# Antibody substitutions at a loop and strand site on pullulanase

The target is pullulanase from Bacillales, possibly a single domain of it, and the binder is an antibody Fv.

Target sequence: MQIDEYLVEKLVDPTGILTGDRYEFRLYLTLDEDDELYTEEGAGLRVLYKEDGDDKAVVSYHFFDRSTEEVLDFELEEEELELVLEFCKTHLE

Starting Fv: VH: QVQLQESGPGLVKPSQTLSLTCSFSGFSLSTSNSAVGWIRQPSGKGLEWLAHIIWNDNKYYNPSLKSRLTISKDTSKNQVSLKITSVTAADTAVYFCAHPLEDPGTFAYWGQGTLVTVSS VL: DIQMTQSTSSLSASVGDRVTITCRASQSIIHYLNWYQQKPGKAVKLLIYYRIYAASGVPSRFSGSGSGTDYTLTISSLQQEDFATYFCQQIAYSHLTFGQGTKLEIK

The site includes a loop running from target Leu11 to Thr19 and a set of strands carrying Arg22, Glu24, Arg46, Leu48, Lys50, Val59, Ser60 and His62. Binder residues are labelled heavy or light and numbered sequentially along each chain. Nothing here is measured in a lab; both the structures and the effects of substitutions are computed. Each design is built on the incumbent, the best design so far, and compared with it.

## The light-chain tyrosines and the heavy chain around target Ile17

The first design changes light Tyr32 to Glu, Tyr50 to Ile and Tyr53 to His; predicted affinity falls far below that of the start. The original rings cover target Leu11, Leu48, Arg46 and His62, with hydrogen bonds to the Val12 backbone and Glu24. The variant cannot be placed reliably. Lost aromatic surface is a plausible cause, but no single substitution can be blamed.

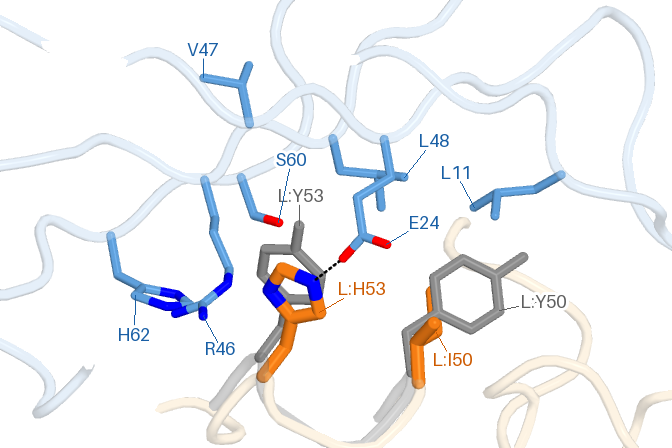
Light Tyr53 to His and Tyr50 to Ile near target Leu11, Glu24 and Leu48, with old side chains gray, new ones orange and target residues blue. Throughout, dashed lines are the polar contacts of just the one model drawn; only those that persist from model to model count as bonds in the text.

With heavy Ala35 to Ile, modelled binding drops. The alanine sits against target Ile17, and the variant has no dependable pose. A branched side chain probably needs more room than this spot offers.

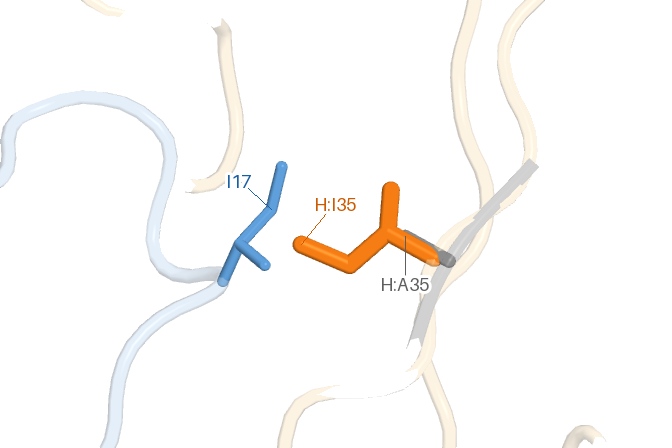
Heavy Ala35 to Ile beside target Ile17, laid onto the earlier pose.

For light Tyr49 to Leu, predicted binding is weaker than the incumbent's. This framework tyrosine only grazes target Leu48 and Ser60, while leucine makes no consistent contact. The ring may supply reach or support its neighbours.

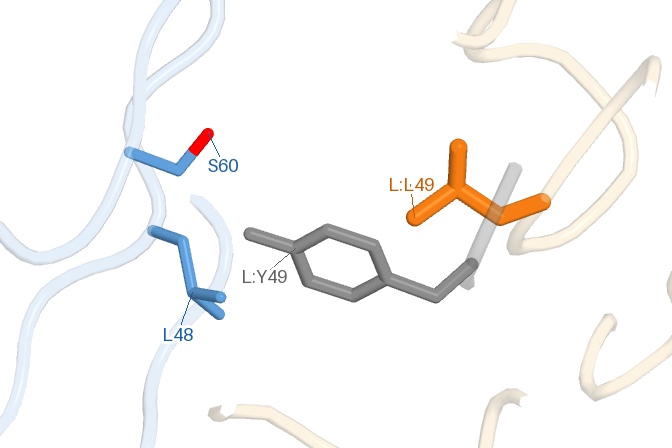
Light Tyr49 to Leu near target Leu48 and Ser60.

The next design takes heavy His52 to Gln; computed affinity decreases. Histidine hydrogen-bonds to the backbone of target Thr15 and rests against Thr15 and Ile17. The variant's placement is uncertain, but flexible glutamine may be unable to provide the bond and the packing together as the ring does.

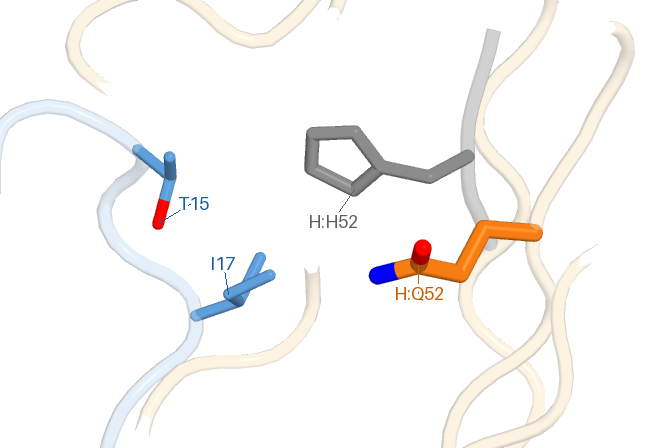
Heavy His52 to Gln near target Thr15 and Ile17.

## Around target Pro14 to Gly16

Change light Tyr93 to Thr, and predicted binding rises. Both side chains merely brush target Pro14, so the local contacts do not explain it. Elsewhere, heavy Asp103 gains salt bridges to target Arg22 and Lys50, which may outweigh heavy Pro104 leaving target Asp13 and Leu18, and light Tyr53 leaving target Arg46. This design becomes the incumbent.

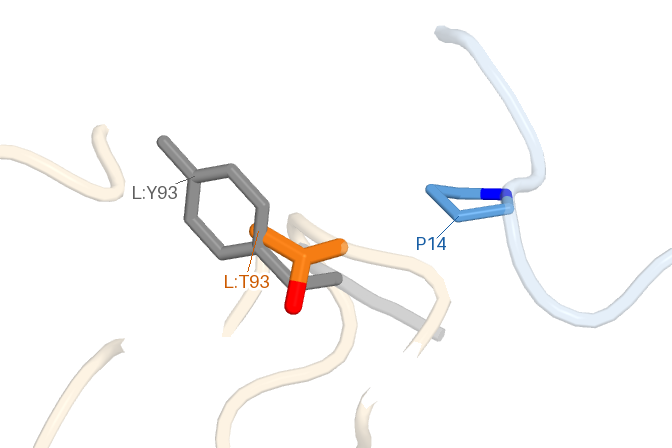
Light Tyr93 to Thr beside target Pro14.

The heavy Tyr60 to Leu design is expected to bind far more weakly than the incumbent. Tyrosine lies against target Gly16, where the absence of a side chain lets a flat ring approach the backbone. Leucine meets target Thr15 instead, and the heavy His52 hydrogen bond and heavy Asp103 salt bridges disappear. Contacts regained by heavy Glu102 and Pro104 apparently do not compensate.

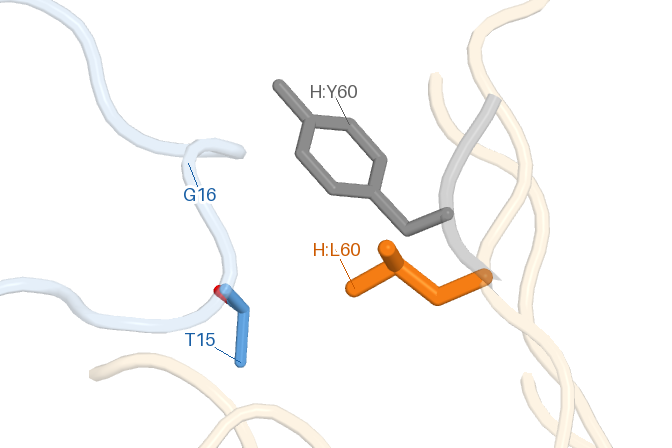
Heavy Tyr60 to Leu near target Thr15 and Gly16.

## The strand face and the neighbouring loop

Light Tyr53 to Ile comes next; predicted affinity decreases. Tyrosine hydrogen-bonds to target Glu24 while covering Leu48 and Ser60. Isoleucine contacts target Arg46 and Leu48 but has no hydroxyl for Glu24, suggesting that hydrophobic contact alone is insufficient.

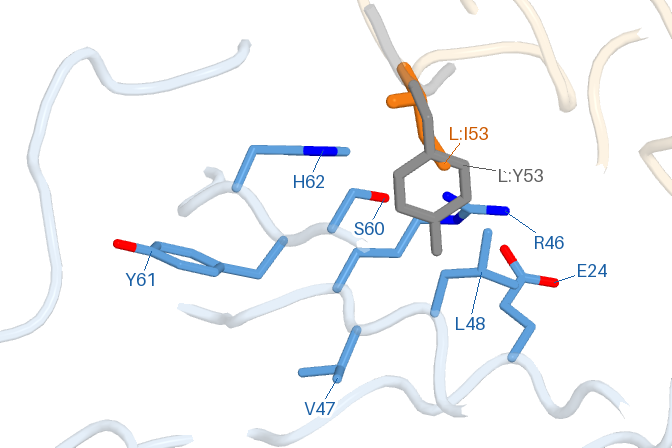
Light Tyr53 to Ile near target Glu24, Arg46, Leu48 and Ser60.

Combine heavy Ala35 to Lys, heavy Ile54 to Thr and light Leu96 to Tyr, and modelled binding drops sharply. In the incumbent, the heavy pair touches target Ile17 and the light leucine touches target Thr15. No reliable pose emerges for the variant. Added charge, polarity and bulk probably suit this snug region poorly, though their effects cannot be separated.

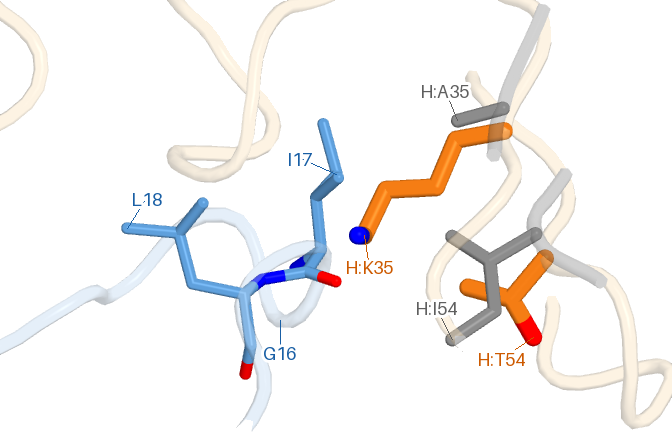
Heavy Ile54 to Thr and Ala35 to Lys near target Gly16, Ile17 and Leu18, laid onto the earlier pose.

For light Tyr53 to Leu, computed binding is weaker than the incumbent's. Leucine loses the bond to target Glu24 and the packing against Leu48, and only skims Ser60 and His62. As with isoleucine, an aliphatic side chain seems to lack the necessary reach and polar tip.

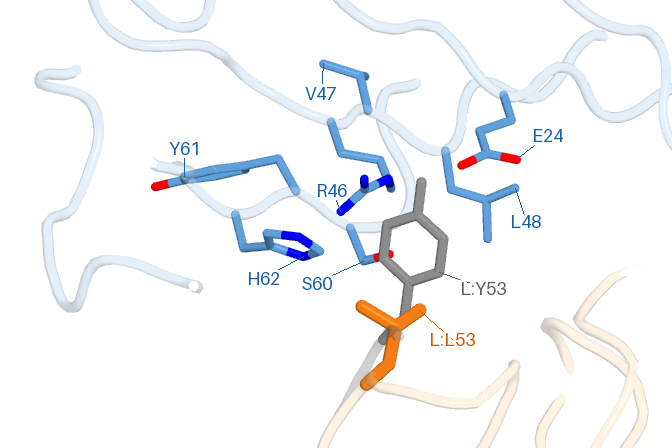
Light Tyr53 to Leu near target Glu24, Leu48, Ser60 and His62.

Another design takes heavy Tyr60 to Asp; predicted affinity falls. Packing against target Gly16 gives way to a glancing contact with Thr15. Heavy His52 also loses its hold on target Thr15, and heavy Glu102 replaces Asp103 at target Lys50. Both replacements of heavy Tyr60 cost the His52 hydrogen bond, so the ring may help position the target loop.

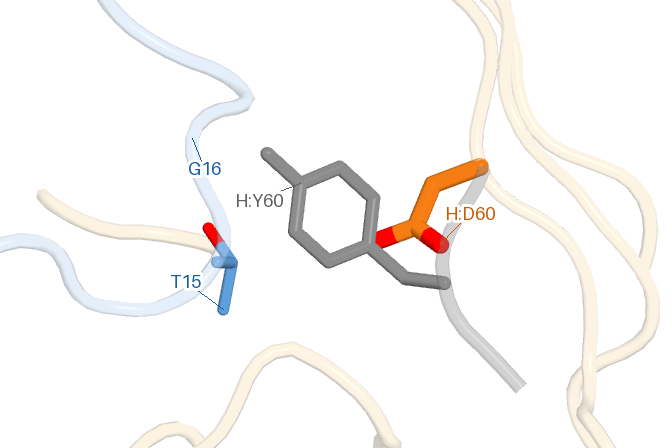
Heavy Tyr60 to Asp near target Thr15 and Gly16.

With heavy Pro100 to Arg, modelled binding declines. Arginine keeps the contact with target Ile17 and adds a hydrogen bond to Thr15, but heavy His52 stops packing against that threonine. The new bond may not repay the cost of burying a charge and giving up proline's rigidity.

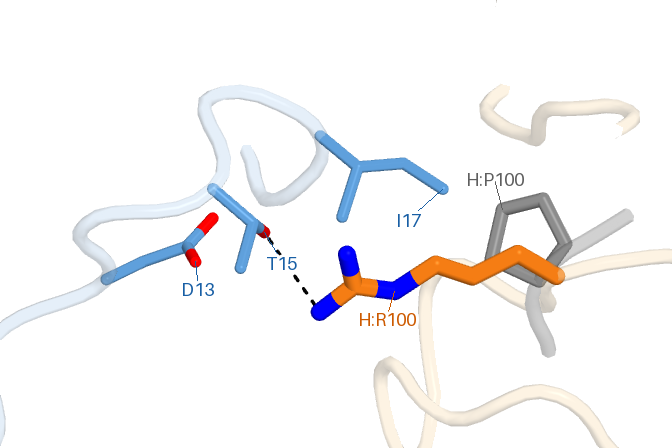
Heavy Pro100 to Arg near target Asp13, Thr15 and Ile17.

## The light chain from target His62 to Leu11

The light Ile52 to Val design is predicted to bind far more strongly than the incumbent. Isoleucine contacts target Arg46 and His62, while valine, one carbon smaller, keeps only His62. Light Tyr53 now also settles against target His62, although light Arg51 loses its salt bridge to target Glu24. Trimming the side chain may let this light-chain loop seat better. The substitution is carried forward.

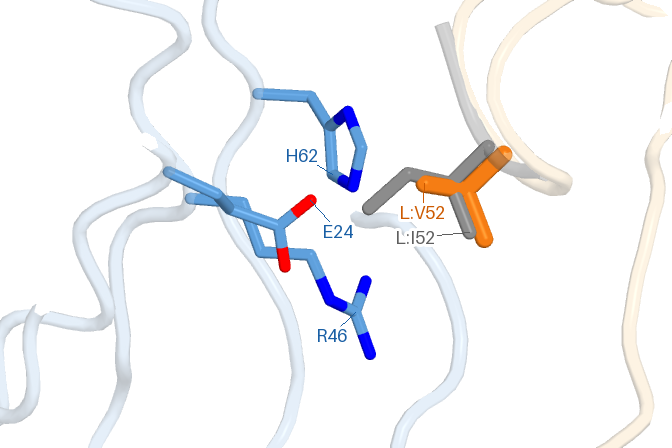
Light Ile52 to Val near target Glu24, Arg46 and His62.

Next is light Tyr32 to Asn; computed affinity roughly matches the incumbent's. Asparagine gives up packing against target Leu11 and Val12 but preserves the hydrogen bond to the Val12 backbone. That bond may be the important part, or gains elsewhere may compensate, including the restored bridge from light Arg51 to target Glu24. The incumbent keeps its tyrosine.

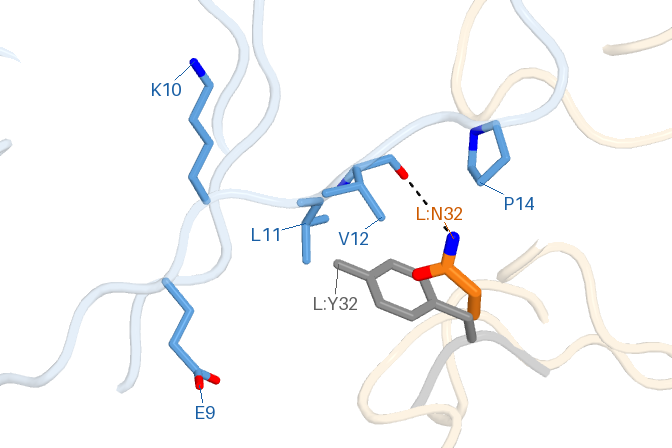
Light Tyr32 to Asn near target Leu11, Val12 and Pro14.

Change light Tyr50 to Leu, and predicted binding drops. The ring spans target Leu11 and Leu48, linking the loop to the strands, whereas leucine reaches only Leu48. Breadth seems to matter here as well as hydrophobicity.

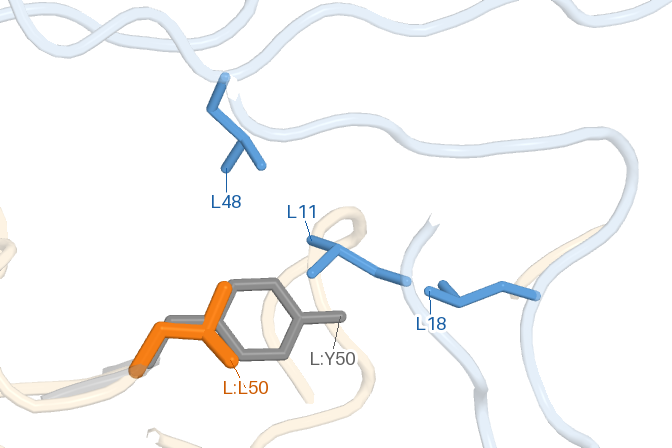
Light Tyr50 to Leu near target Leu11, Leu18 and Leu48.

## Along target Ile17 to Thr19

For heavy Ile54 to Glu, expected binding is far weaker than the incumbent's. Isoleucine presses against target Ile17, which glutamate hardly reaches. The pose shifts, separating heavy Ala35 from target Ile17 and heavy His52 from target Thr15. A carboxylate is probably a poor partner for this nonpolar patch.

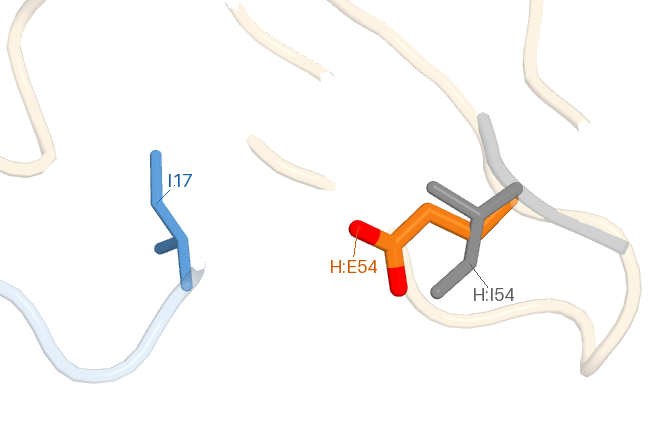
Heavy Ile54 to Glu beside target Ile17, with the old binder laid onto the new pose.

The following design takes heavy Ile54 to Tyr; predicted affinity decreases. Tyrosine keeps target Ile17 and adds Leu18, and its neighbours gain contacts too. Yet heavy Ala35 and His52 lose the same contacts as with glutamate, suggesting that the original fit is worth more than extra surface.

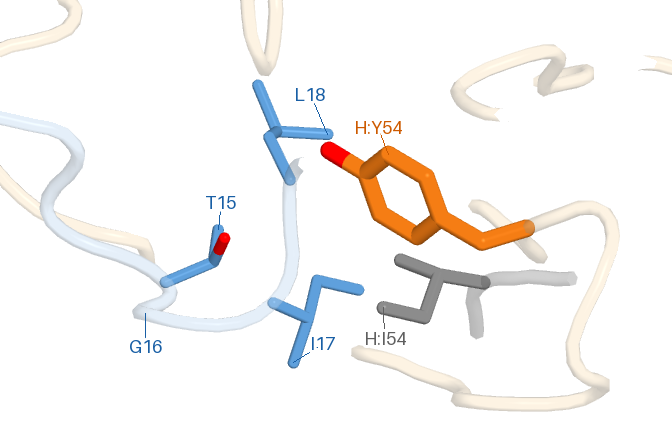
Heavy Ile54 to Tyr near target Thr15, Ile17 and Leu18.

With heavy Pro104 to Tyr, modelled binding falls. Proline only grazes target Leu18, while tyrosine lies against Leu48 and Val59. Heavy Asn33 and Trp55 also gain contacts with the target loop. The contacts do not explain the decline, though the large ring might strain its own loop.

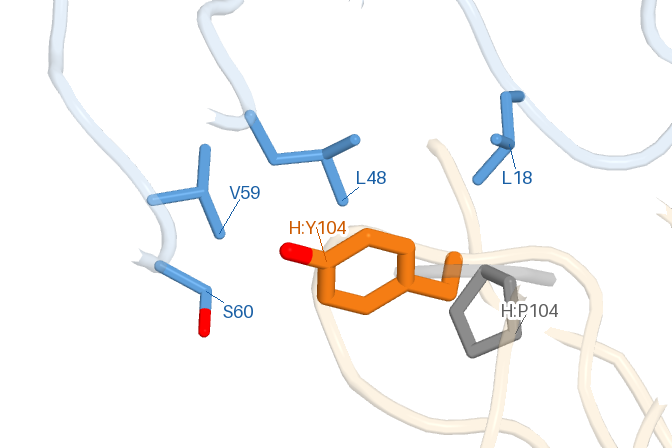
Heavy Pro104 to Tyr near target Leu18, Leu48 and Val59.

The design combining heavy Ser32 to Asn, heavy Pro104 to Val and light Ala92 to Leu is predicted to bind more strongly than the incumbent. Asparagine firms up serine's faint contact with target Thr19. Valine brushes target Leu18, as proline does, along with Leu48 and Val59, while light position 92 stays at the fringe of target Pro14. Heavy Asn33 gains packing against target Leu18, heavy Trp55 bonds to the target Ile17 backbone, and the heavy Asp103 backbone bonds to target Arg22. No substitution can be credited alone, and all three are kept.

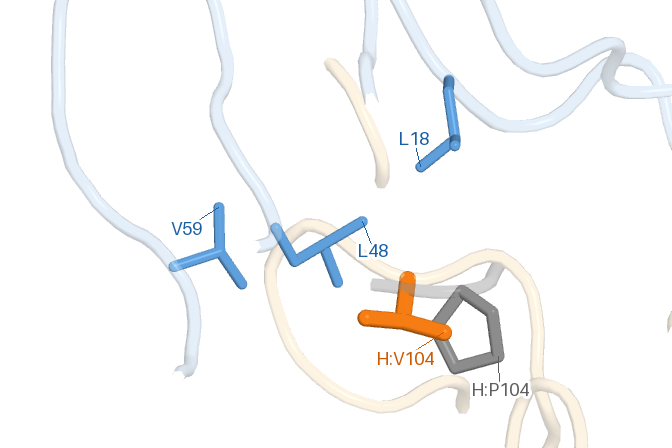
Heavy Pro104 to Val near target Leu18, Leu48 and Val59.

## The whole interface

The best design carries light Tyr93 to Thr, Ile52 to Val and Ala92 to Leu, plus heavy Ser32 to Asn and Pro104 to Val. Its interface is confidently modelled, and its predicted binding is far stronger than that of the start.

Final Fv: VH: QVQLQESGPGLVKPSQTLSLTCSFSGFSLSTNNSAVGWIRQPSGKGLEWLAHIIWNDNKYYNPSLKSRLTISKDTSKNQVSLKITSVTAADTAVYFCAHPLEDVGTFAYWGQGTLVTVSS VL: DIQMTQSTSSLSASVGDRVTITCRASQSIIHYLNWYQQKPGKAVKLLIYYRVYAASGVPSRFSGSGSGTDYTLTISSLQQEDFATYFCQQILTSHLTFGQGTKLEIK

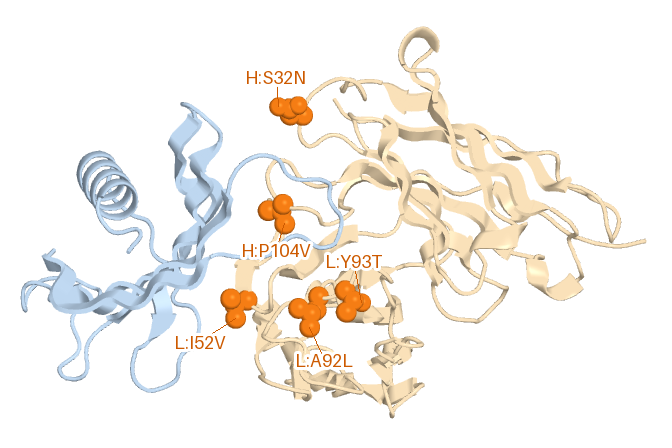
The final complex, with the target pale blue, the binder pale orange and side chains that differ from the start as orange spheres.

At the target loop, the predictions favor a close, largely nonpolar fit around Ile17: a small alanine at heavy 35, isoleucine at heavy 54 and proline at heavy 100. They also favor heavy His52 bonding to the target Thr15 backbone, with the heavy Tyr60 ring over target Gly16.

On the strands, they favor tyrosines at light 49, 50 and 53 around target Leu48, the last also bonding to target Glu24, and a compact valine at light 52 beside target His62. Salt bridges from heavy Asp103 to target Arg22 and Lys50 accompany improvement, though that aspartate is never varied directly. Light 93 does better with threonine than tyrosine, and light 32 tolerates an asparagine that keeps its hydrogen bond.

The predictions argue against charge or extra bulk around target Ile17, aliphatic replacements for the tyrosines on the strands, and new contacts that cost heavy His52 its hold on target Thr15.